# Substitutions in a minibinder against a Streptomyces UDP binding domain

An arginine on a β-strand, close to exposed leucine and isoleucine side chains, marks this site on a UDP binding domain-containing protein from Streptomyces. More arginines lie in the surrounding loops, and a helix offers proline, valine and leucine.

Target sequence: MVDLARQQLDGNLAGKRVTIWGAAFKPNTDDIRDSPALAVAQKLHELGATVTVTDPQALDNARKTHPELDDIEDPIAAVRDADLLLHLTEWPQYSHIDPHRLAARTATPRVIDGRGTLHTDTWRDAGWVVRALGRPRSAGWPGRVTPP

Starting minibinder, 89 residues: SRYRERALRVFRRVLRAFRRKRGEMSPEELERYLERFAMPEAPDMVFLVKVEREDGIWYLSMLGLGPDGEIVAELELSEEEIEELLRQQ

The two are predicted to dock like this:
Amino acid sequence: MVDLARQQLDGNLAGKRVTIWGAAFKPNTDDIRDSPALAVAQKLHELGATVTVTDPQALDNARKTHPELDDIEDPIAAVRDADLLLHLTEWPQYSHIDPHRLAARTATPRVIDGRGTLHTDTWRDAGWVVRALGRPRSAGWPGRVTPP
Amino acid sequence: SRYRERALRVFRRVLRAFRRKRGEMSPEELERYLERFAMPEAPDMVFLVKVEREDGIWYLSMLGLGPDGEIVAELELSEEEIEELLRQQ
């Protein structure tokens, strides 16, 4: 009873593994100034999660300013045992990764697409629970609105 | 849930900030500003923000994550919808 009650009362991220795709504030730079991805990563870490960050250019800078976060260069390796994937810098190479390759490596195939650039239906067909931010812009990728 | 109510209070503050700041910076700059604005308002939650401008119209999307990483609240509104909501208050 005490352990179950603590789990329900704490409601924390302790014991959860979260992977962040992105560290640069935008694609094609190693610049992390005012990075939304690193702000989210730091907050998740403060809430008790084990956070792994990956980025094709900005990891050296992220290591220097956020030594408390784990980092892995390979975005596929980075999702190993993840309970949640957050896509937070819209590097073009992330949209080309086959989500079937990723699902088997995660503990829980859940992704939040904070940039709205992943192909939502393809990820869902590969077994992911997907939530994407943003309005639909054109044919080719759906946006979703979940009622409150 | 109490987290949903807390997230909605943060959302209202962000809507007012969006109205004040849109047009002063790019959509990318504004979304970074609003994310940093939202994060301290509920220290046990995470907020994701996206700002877009399409055909001259501004849009705001937000998700509020509770302490276990679950989505507890969300919004997606145009600038006109935001003005209408704030006018009713």
């Amino acid at each position: 009873m005490v352990d179950l009650a603590r789990q329900q009362l704490d409601g924390n991220l302790a014991g959860k593994r979260v992977t962040i795709w992105g560290a640069a504030f935008k694609p094609n730079t190693d610049d992390i100034r005012d990075s939304p991805a690193l702000a989210v990563a730091q907050k998740l870490h403060e809430l008790g999660a084990t956070v792994t960050v990956t980025d094709p250019q900005a990891l050296d800078n992220a290591r220097k300013t956020h030594p408390e976060l784990d980092d892995i260069e390979d975005p596929i390796a980075a999702v190993r045992d993840a309970d949640l994937l957050l896509h937070l810098t819209e590097w073009p190479q992330y949209s080309h990764i086959d989500p079937h390759r990723l699902a088997a490596r995660t503990a829980t195939p859940r992704v939040i697409d904070g940039r709205g650039t992943l192909h939502t239906d393809t990820w869902r067909d590969a077994g992911w629970v997907v939530r994407a931010l943003g309005r639909p812009r054109s044919a080719g990728w759906p946006g979703r609105v979940t009622p409150p | 849930s109490r987290y949903r109510e807390r997230a909605l209070r943060v959302f209202r503050r962000v809507l007012r900030a969006f109205r004040r700041k849109r047009g002063e910076m790019s959509p990318e700059e504004l979304e970074r500003y609003l994310e940093r604005f939202a994060m301290p308002e509920a220290p046990d939650m995470v907020f994701l923000v996206k700002v877009e401008r399409e055909d001259g119209i501004w849009y705001l999307s937000m998700l509020g994550l509770g302490p276990d990483g679950e989505i507890v609240a969300e919004l997606e509104l145009s600038e006109e919808e935001i003005e209408e909501l704030l006018r009713q208050q």

All structures and changes in binding described here are computational predictions, not measurements.

The binder's second helix meets the target around Asp34 and Pro36, while its strands cover the target's Val40, Ile112, Arg131 and Leu133. Every substitution is in the binder, and each mutant is built from and compared with the running best, initially the starting design.

1. Arg2 to Phe, Tyr59 to Asp and Leu65 to Thr together give a far poorer predicted binder, with no reliable docking arrangement. Arg2, in the first helix, has no steady partner, but on the second strand Tyr59 rests against target Arg135 and Leu65 against target Ile112. Smaller, polar replacements may give up useful packing, although no single substitution can be blamed.

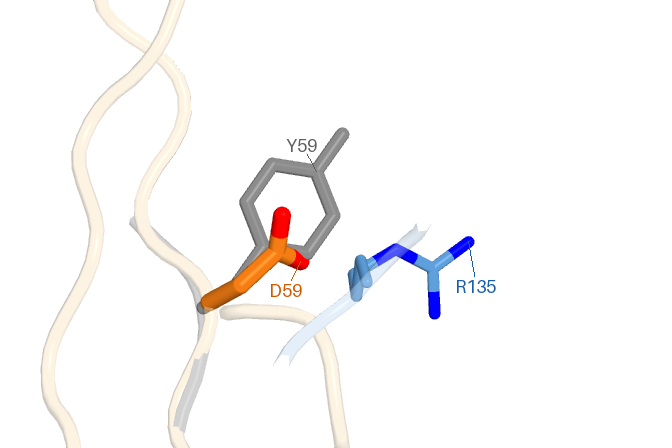
Tyr59 to Asp laid onto the earlier pose near target Arg135, with the old side chain gray, the new one orange and target residues blue. Each close-up shows one of several predicted models, with close polar atoms joined by dashes; the text counts only contacts that most of the models share.

2. Glu35 to Gln, in the second helix, is predicted to be beneficial. Both side chains lie against target Pro36, so removing the charge may suit this nonpolar neighbor. Elsewhere, binder Lys50 is no longer near the like charge of target Arg137, and binder Glu52 loses a hydrogen bond to the backbone of target Arg135. This mutant becomes the running best.

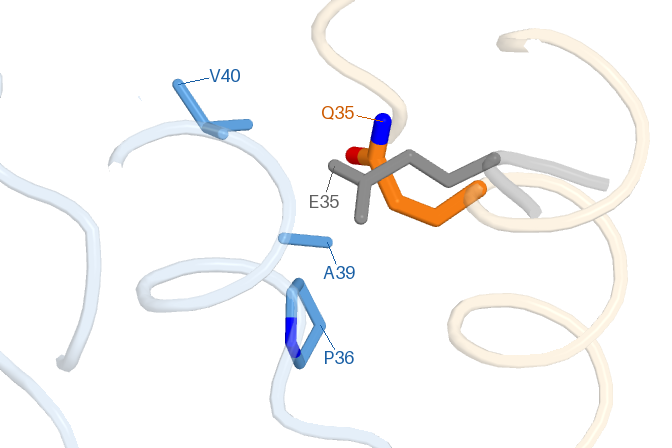
Glu35 to Gln beside target Pro36, Ala39 and Val40.

3. Lys50 to Leu, on the first strand, is predicted to be strongly deleterious, and the complex can no longer be modelled with confidence. The lysine lies along target Arg115 and Leu133 and hydrogen bonds to the Arg115 backbone. Leucine keeps the hydrocarbon character but lacks the reach and the amino group, which may explain the loss.

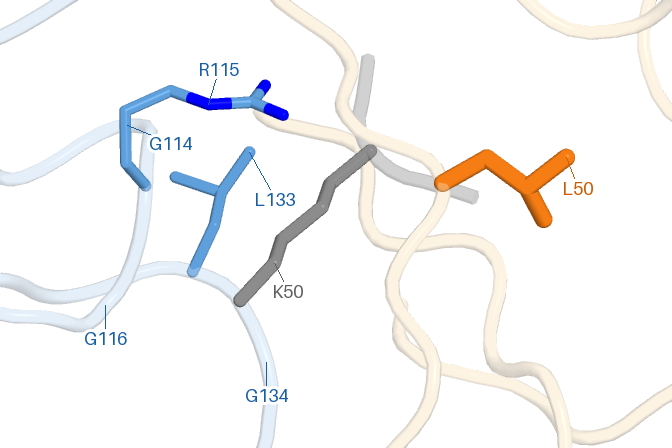
Lys50 to Leu laid onto the earlier pose, near target Arg115 and Leu133.

4. With Gln35 to Leu, the design is a better predicted binder. Target Pro36 remains the partner, while binder Pro67 loses contact with target Gly11. The progression from glutamate through glutamine to leucine suggests that the proline ring favors an increasingly hydrophobic neighbor. Leu35 is carried forward.

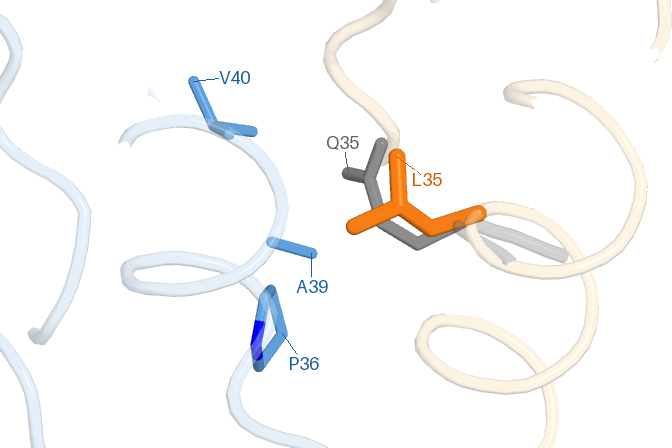
Gln35 to Leu beside target Pro36, Ala39 and Val40.

5. Combining Arg32 to Met, Leu63 to Asp and Val72 to Gln yields a much poorer predicted binder whose placement is uncertain. In the running best, helical Arg32 spans target Phe25, Asp34 and Pro36, Leu63 on the second strand meets target Arg131 and Leu133, and Val72 only grazes target Thr146. Burying an aspartate beside Leu133 is a plausible cost, but its effect is not isolated.

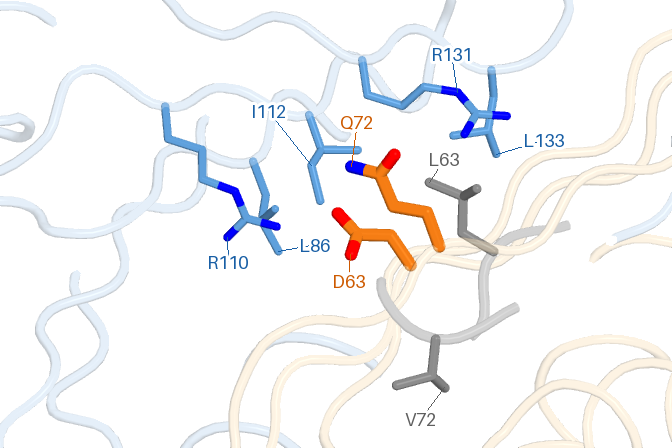
Leu63 to Asp and Val72 to Gln laid onto the earlier pose, near target Ile112, Arg131 and Leu133.

6. Val46 to Ala, Glu52 to Val and Ile71 to Phe are jointly predicted to be deleterious. On the first strand, Ala46 still meets target Lys43 and Leu44 and adds Val40, while Val52 trades a salt bridge with target Arg137 for contact with Gly134. Loop residue 71 leaves target Ile112 and Arg131 for Leu4. The whole binder shifts, and its Arg32 and Arg36 lose target Asp34, so the cost may be spread across the interface.

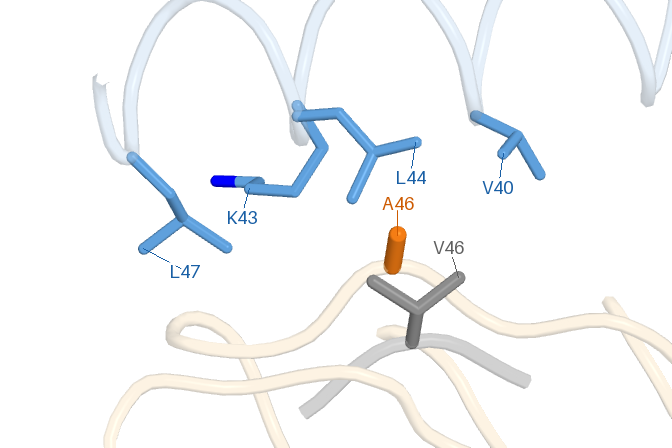
Val46 to Ala among target Val40, Lys43, Leu44 and Leu47.

7. Arg4 to Glu, in the first helix, is predicted to be neutral. The arginine touches target Thr146 and hydrogen bonds to the backbone of Pro147 and Pro148, whereas glutamate merely brushes Thr146. Those bonds to the end of the target chain appear dispensable. The running best keeps Arg4.

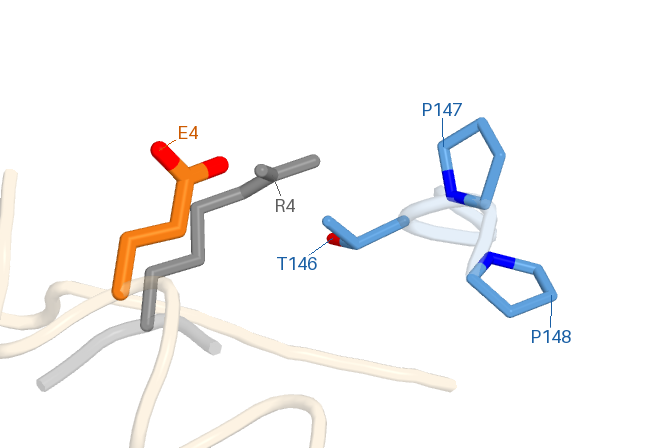
Arg4 to Glu near target Thr146, Pro147 and Pro148.

8. A poorer predicted binder results from Leu48 to Met on the first strand. Leucine sits among target Val40, Ile112 and Leu133; methionine keeps the first two but exchanges Leu133 for Leu86. Binder Glu74 and Glu76 also lose hydrogen bonds to target Thr146 and Arg144, respectively. Since both side chains are hydrophobic, the branched shape of leucine probably fits this patch better.

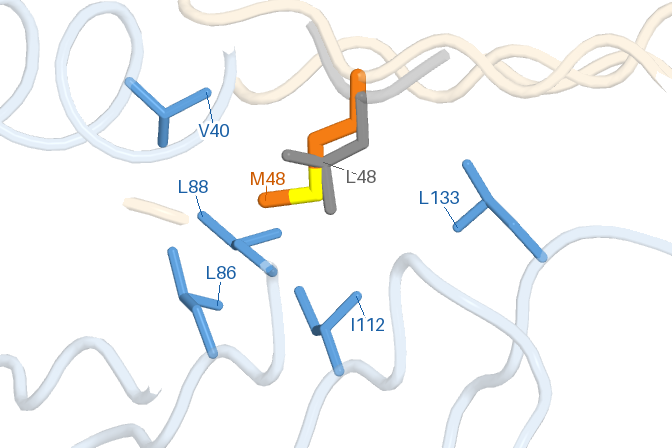
Leu48 to Met among target Val40, Leu86, Ile112 and Leu133.

9. Glu76 to His, on the third strand, leaves predicted binding essentially unchanged. A salt bridge with target Arg131 and a backbone hydrogen bond with target Arg144 give way to contact with target Trp141. The salt bridge may be worth little, or the new packing may offset its loss. Glu76 stays.

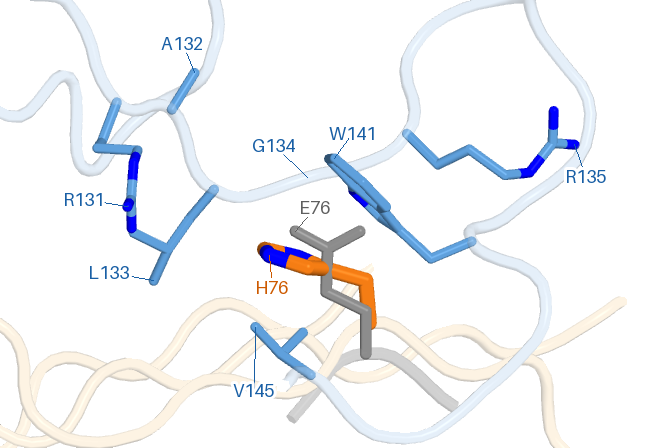
Glu76 to His near target Arg131 and Trp141.

10. The mutant carrying Val46 to Thr, Leu75 to His and Leu77 to Phe is a poorer predicted binder. Thr46 keeps target Lys43 but exchanges Leu44 for Val40. On the third strand, Leu75 lightly touches target Arg144 and Val145, and Leu77 lies against target Gly143 and Val145; neither replacement finds a steady partner. Lost hydrophobic contact in either region could be responsible.

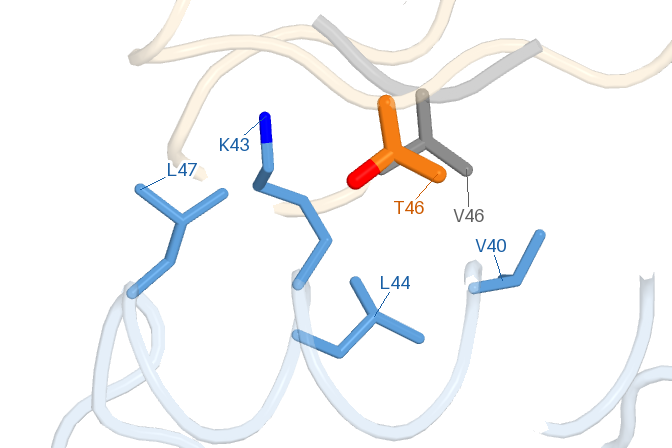
Val46 to Thr among target Val40, Lys43, Leu44 and Leu47.

11. Together, Arg36 to Phe, Asp44 to Asn and Glu74 to His are predicted to be beneficial. In the second helix, Phe36 replaces a salt bridge to target Asp34 with packing against Asp34 and Ala39. Loop residue 44 only skims target Leu47 in either form. On the third strand, His74 still leans on target Arg131 but swaps the salt bridge for a hydrogen bond and loses the bonds to target Thr146. This mutant cannot apportion the credit, and all three substitutions enter the running best.

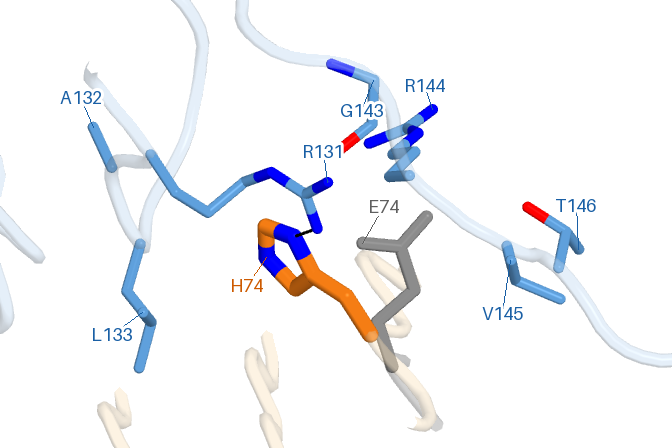
Glu74 to His near target Arg131 and Thr146.

12. Leu75 to Ala is predicted to be highly deleterious. In the running best, this third-strand leucine now nestles against target Val145 and Pro147, and alanine makes no lasting contact. The binder shifts: its Glu31 loses a salt bridge with target Arg115, and its Arg32 moves from target Asp34 and Pro36 toward Lys26 and Glu90. The leucine seems to help hold the entire binder in position.

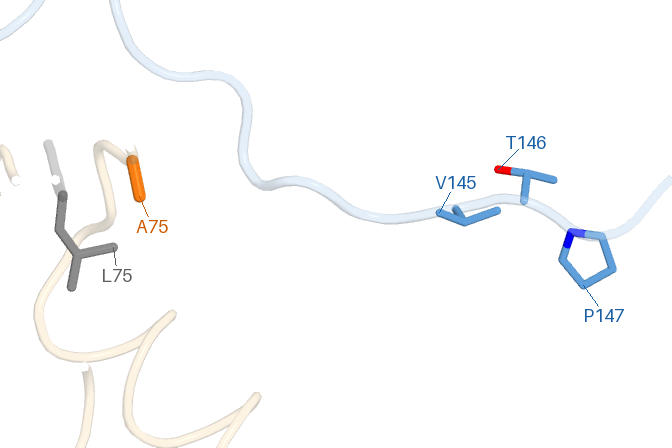
Leu75 to Ala beside target Val145, Thr146 and Pro147.

13. Shortening Glu52 to Asp, on the first strand, is neutral in the prediction. The salt bridge with target Arg137 survives, although a hydrogen bond to the target Arg135 backbone goes, as does binder Tyr59's contact with that arginine. Either acid appears adequate beside this basic loop, and Glu52 is retained.

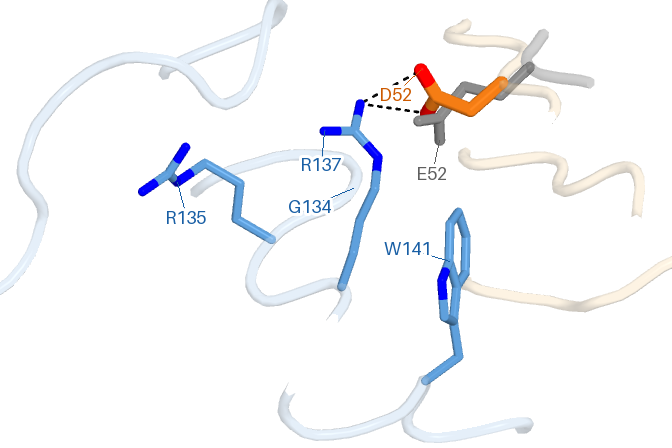
Glu52 to Asp near target Arg135 and Arg137.

14. Reverting His74 to Glu makes a poorer predicted binder. Glutamate regains the salt bridge with target Arg131 and hydrogen bonds to target Thr146, yet binder Leu63 loses target Ile112 and binder Glu76 loses target Gly134. This isolates a benefit of His74 when Phe36 and Asn44 are present. Histidine may let its neighbors seat better, or cost less to strip of water, though the contacts do not settle the reason. His74 stays.

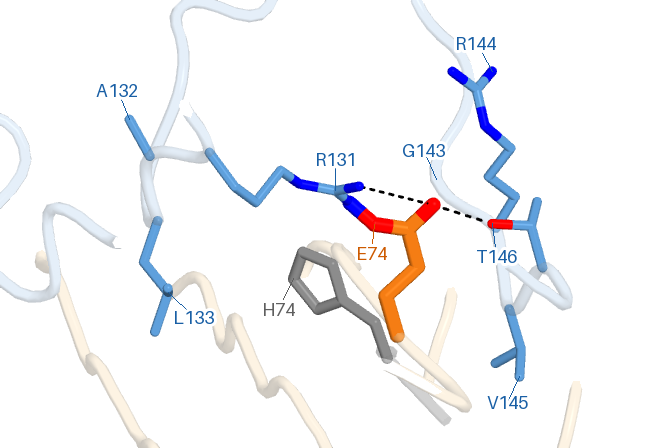
His74 to Glu near target Arg131 and Thr146.

15. Glu76 to Asp is predicted to make little difference. In the running best, the glutamate lies against target Leu133, Gly134 and Arg144 and hydrogen bonds to the Gly134 backbone. Aspartate keeps the Gly134 interactions and trades the others for target Trp141, suggesting that length matters little here. It is not adopted.

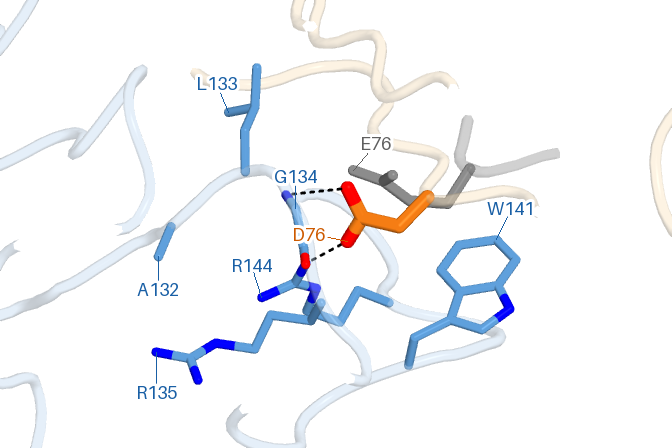
Glu76 to Asp near target Leu133, Gly134, Trp141 and Arg144.

16. Glu76 to Phe is neither a better nor a poorer predicted binder. The ring meets target Gly134, Arg135 and Val145 without the hydrogen bond to Gly134, and binder Glu52 loses its salt bridge with target Arg137. Position 76 thus seems to accept quite different side chains, each finding its own partners. The running best is unchanged.

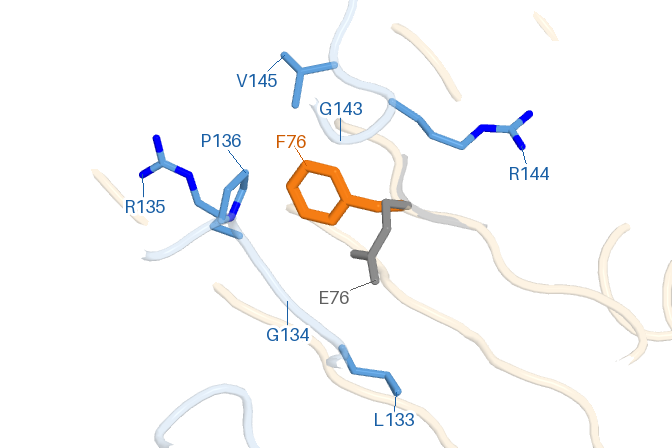
Glu76 to Phe near target Gly134, Arg135 and Val145.

The best design overall is mutant 11, which differs from the start by Glu35 to Leu, Arg36 to Phe, Asp44 to Asn and Glu74 to His. It is a far better predicted binder than the starting design, and its interface is modelled with confidence.

Final sequence: SRYRERALRVFRRVLRAFRRKRGEMSPEELERYLLFFAMPEAPNMVFLVKVEREDGIWYLSMLGLGPDGEIVAHLELSEEEIEELLRQQ

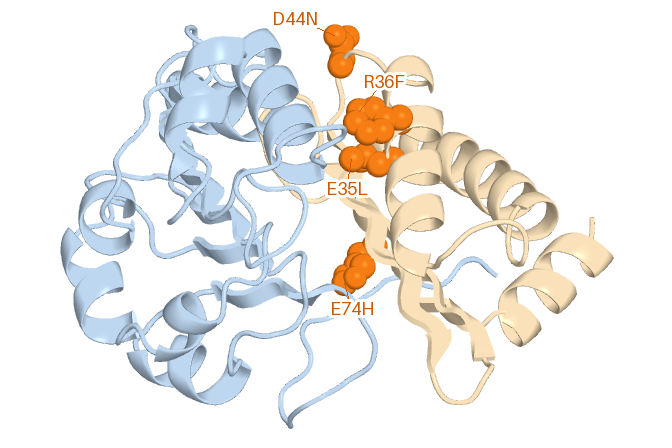
The whole final complex, with the target pale blue, the binder pale orange and the side chains that differ from the start shown as orange spheres.

For this target, the predictions favor well-fitted hydrophobic contacts: binder Leu35 against target Pro36, Leu48 against target Val40 and Leu133, and Leu75 against target Val145 and Pro147. They also favor lysine at binder position 50, alongside target Arg115 and Leu133, and histidine over glutamate at 74, beside target Arg131. Binder Val46, Leu63, Leu65 and Ile71 complete the nonpolar face, with Arg32, Phe36 and Tyr59 around it, but these were changed only in combinations, so their individual worth is less certain.

Binder position 52 accepts either acid opposite target Arg137, and positions 4 and 76 tolerate the replacements tried without predicted gain. The predictions argue against a negative charge at 35, methionine at 48, leucine at 50 and trimming Leu75 to alanine. Despite the target's many arginines, they do not reward every salt bridge, and instead favor side chains that keep the surrounding packing in place.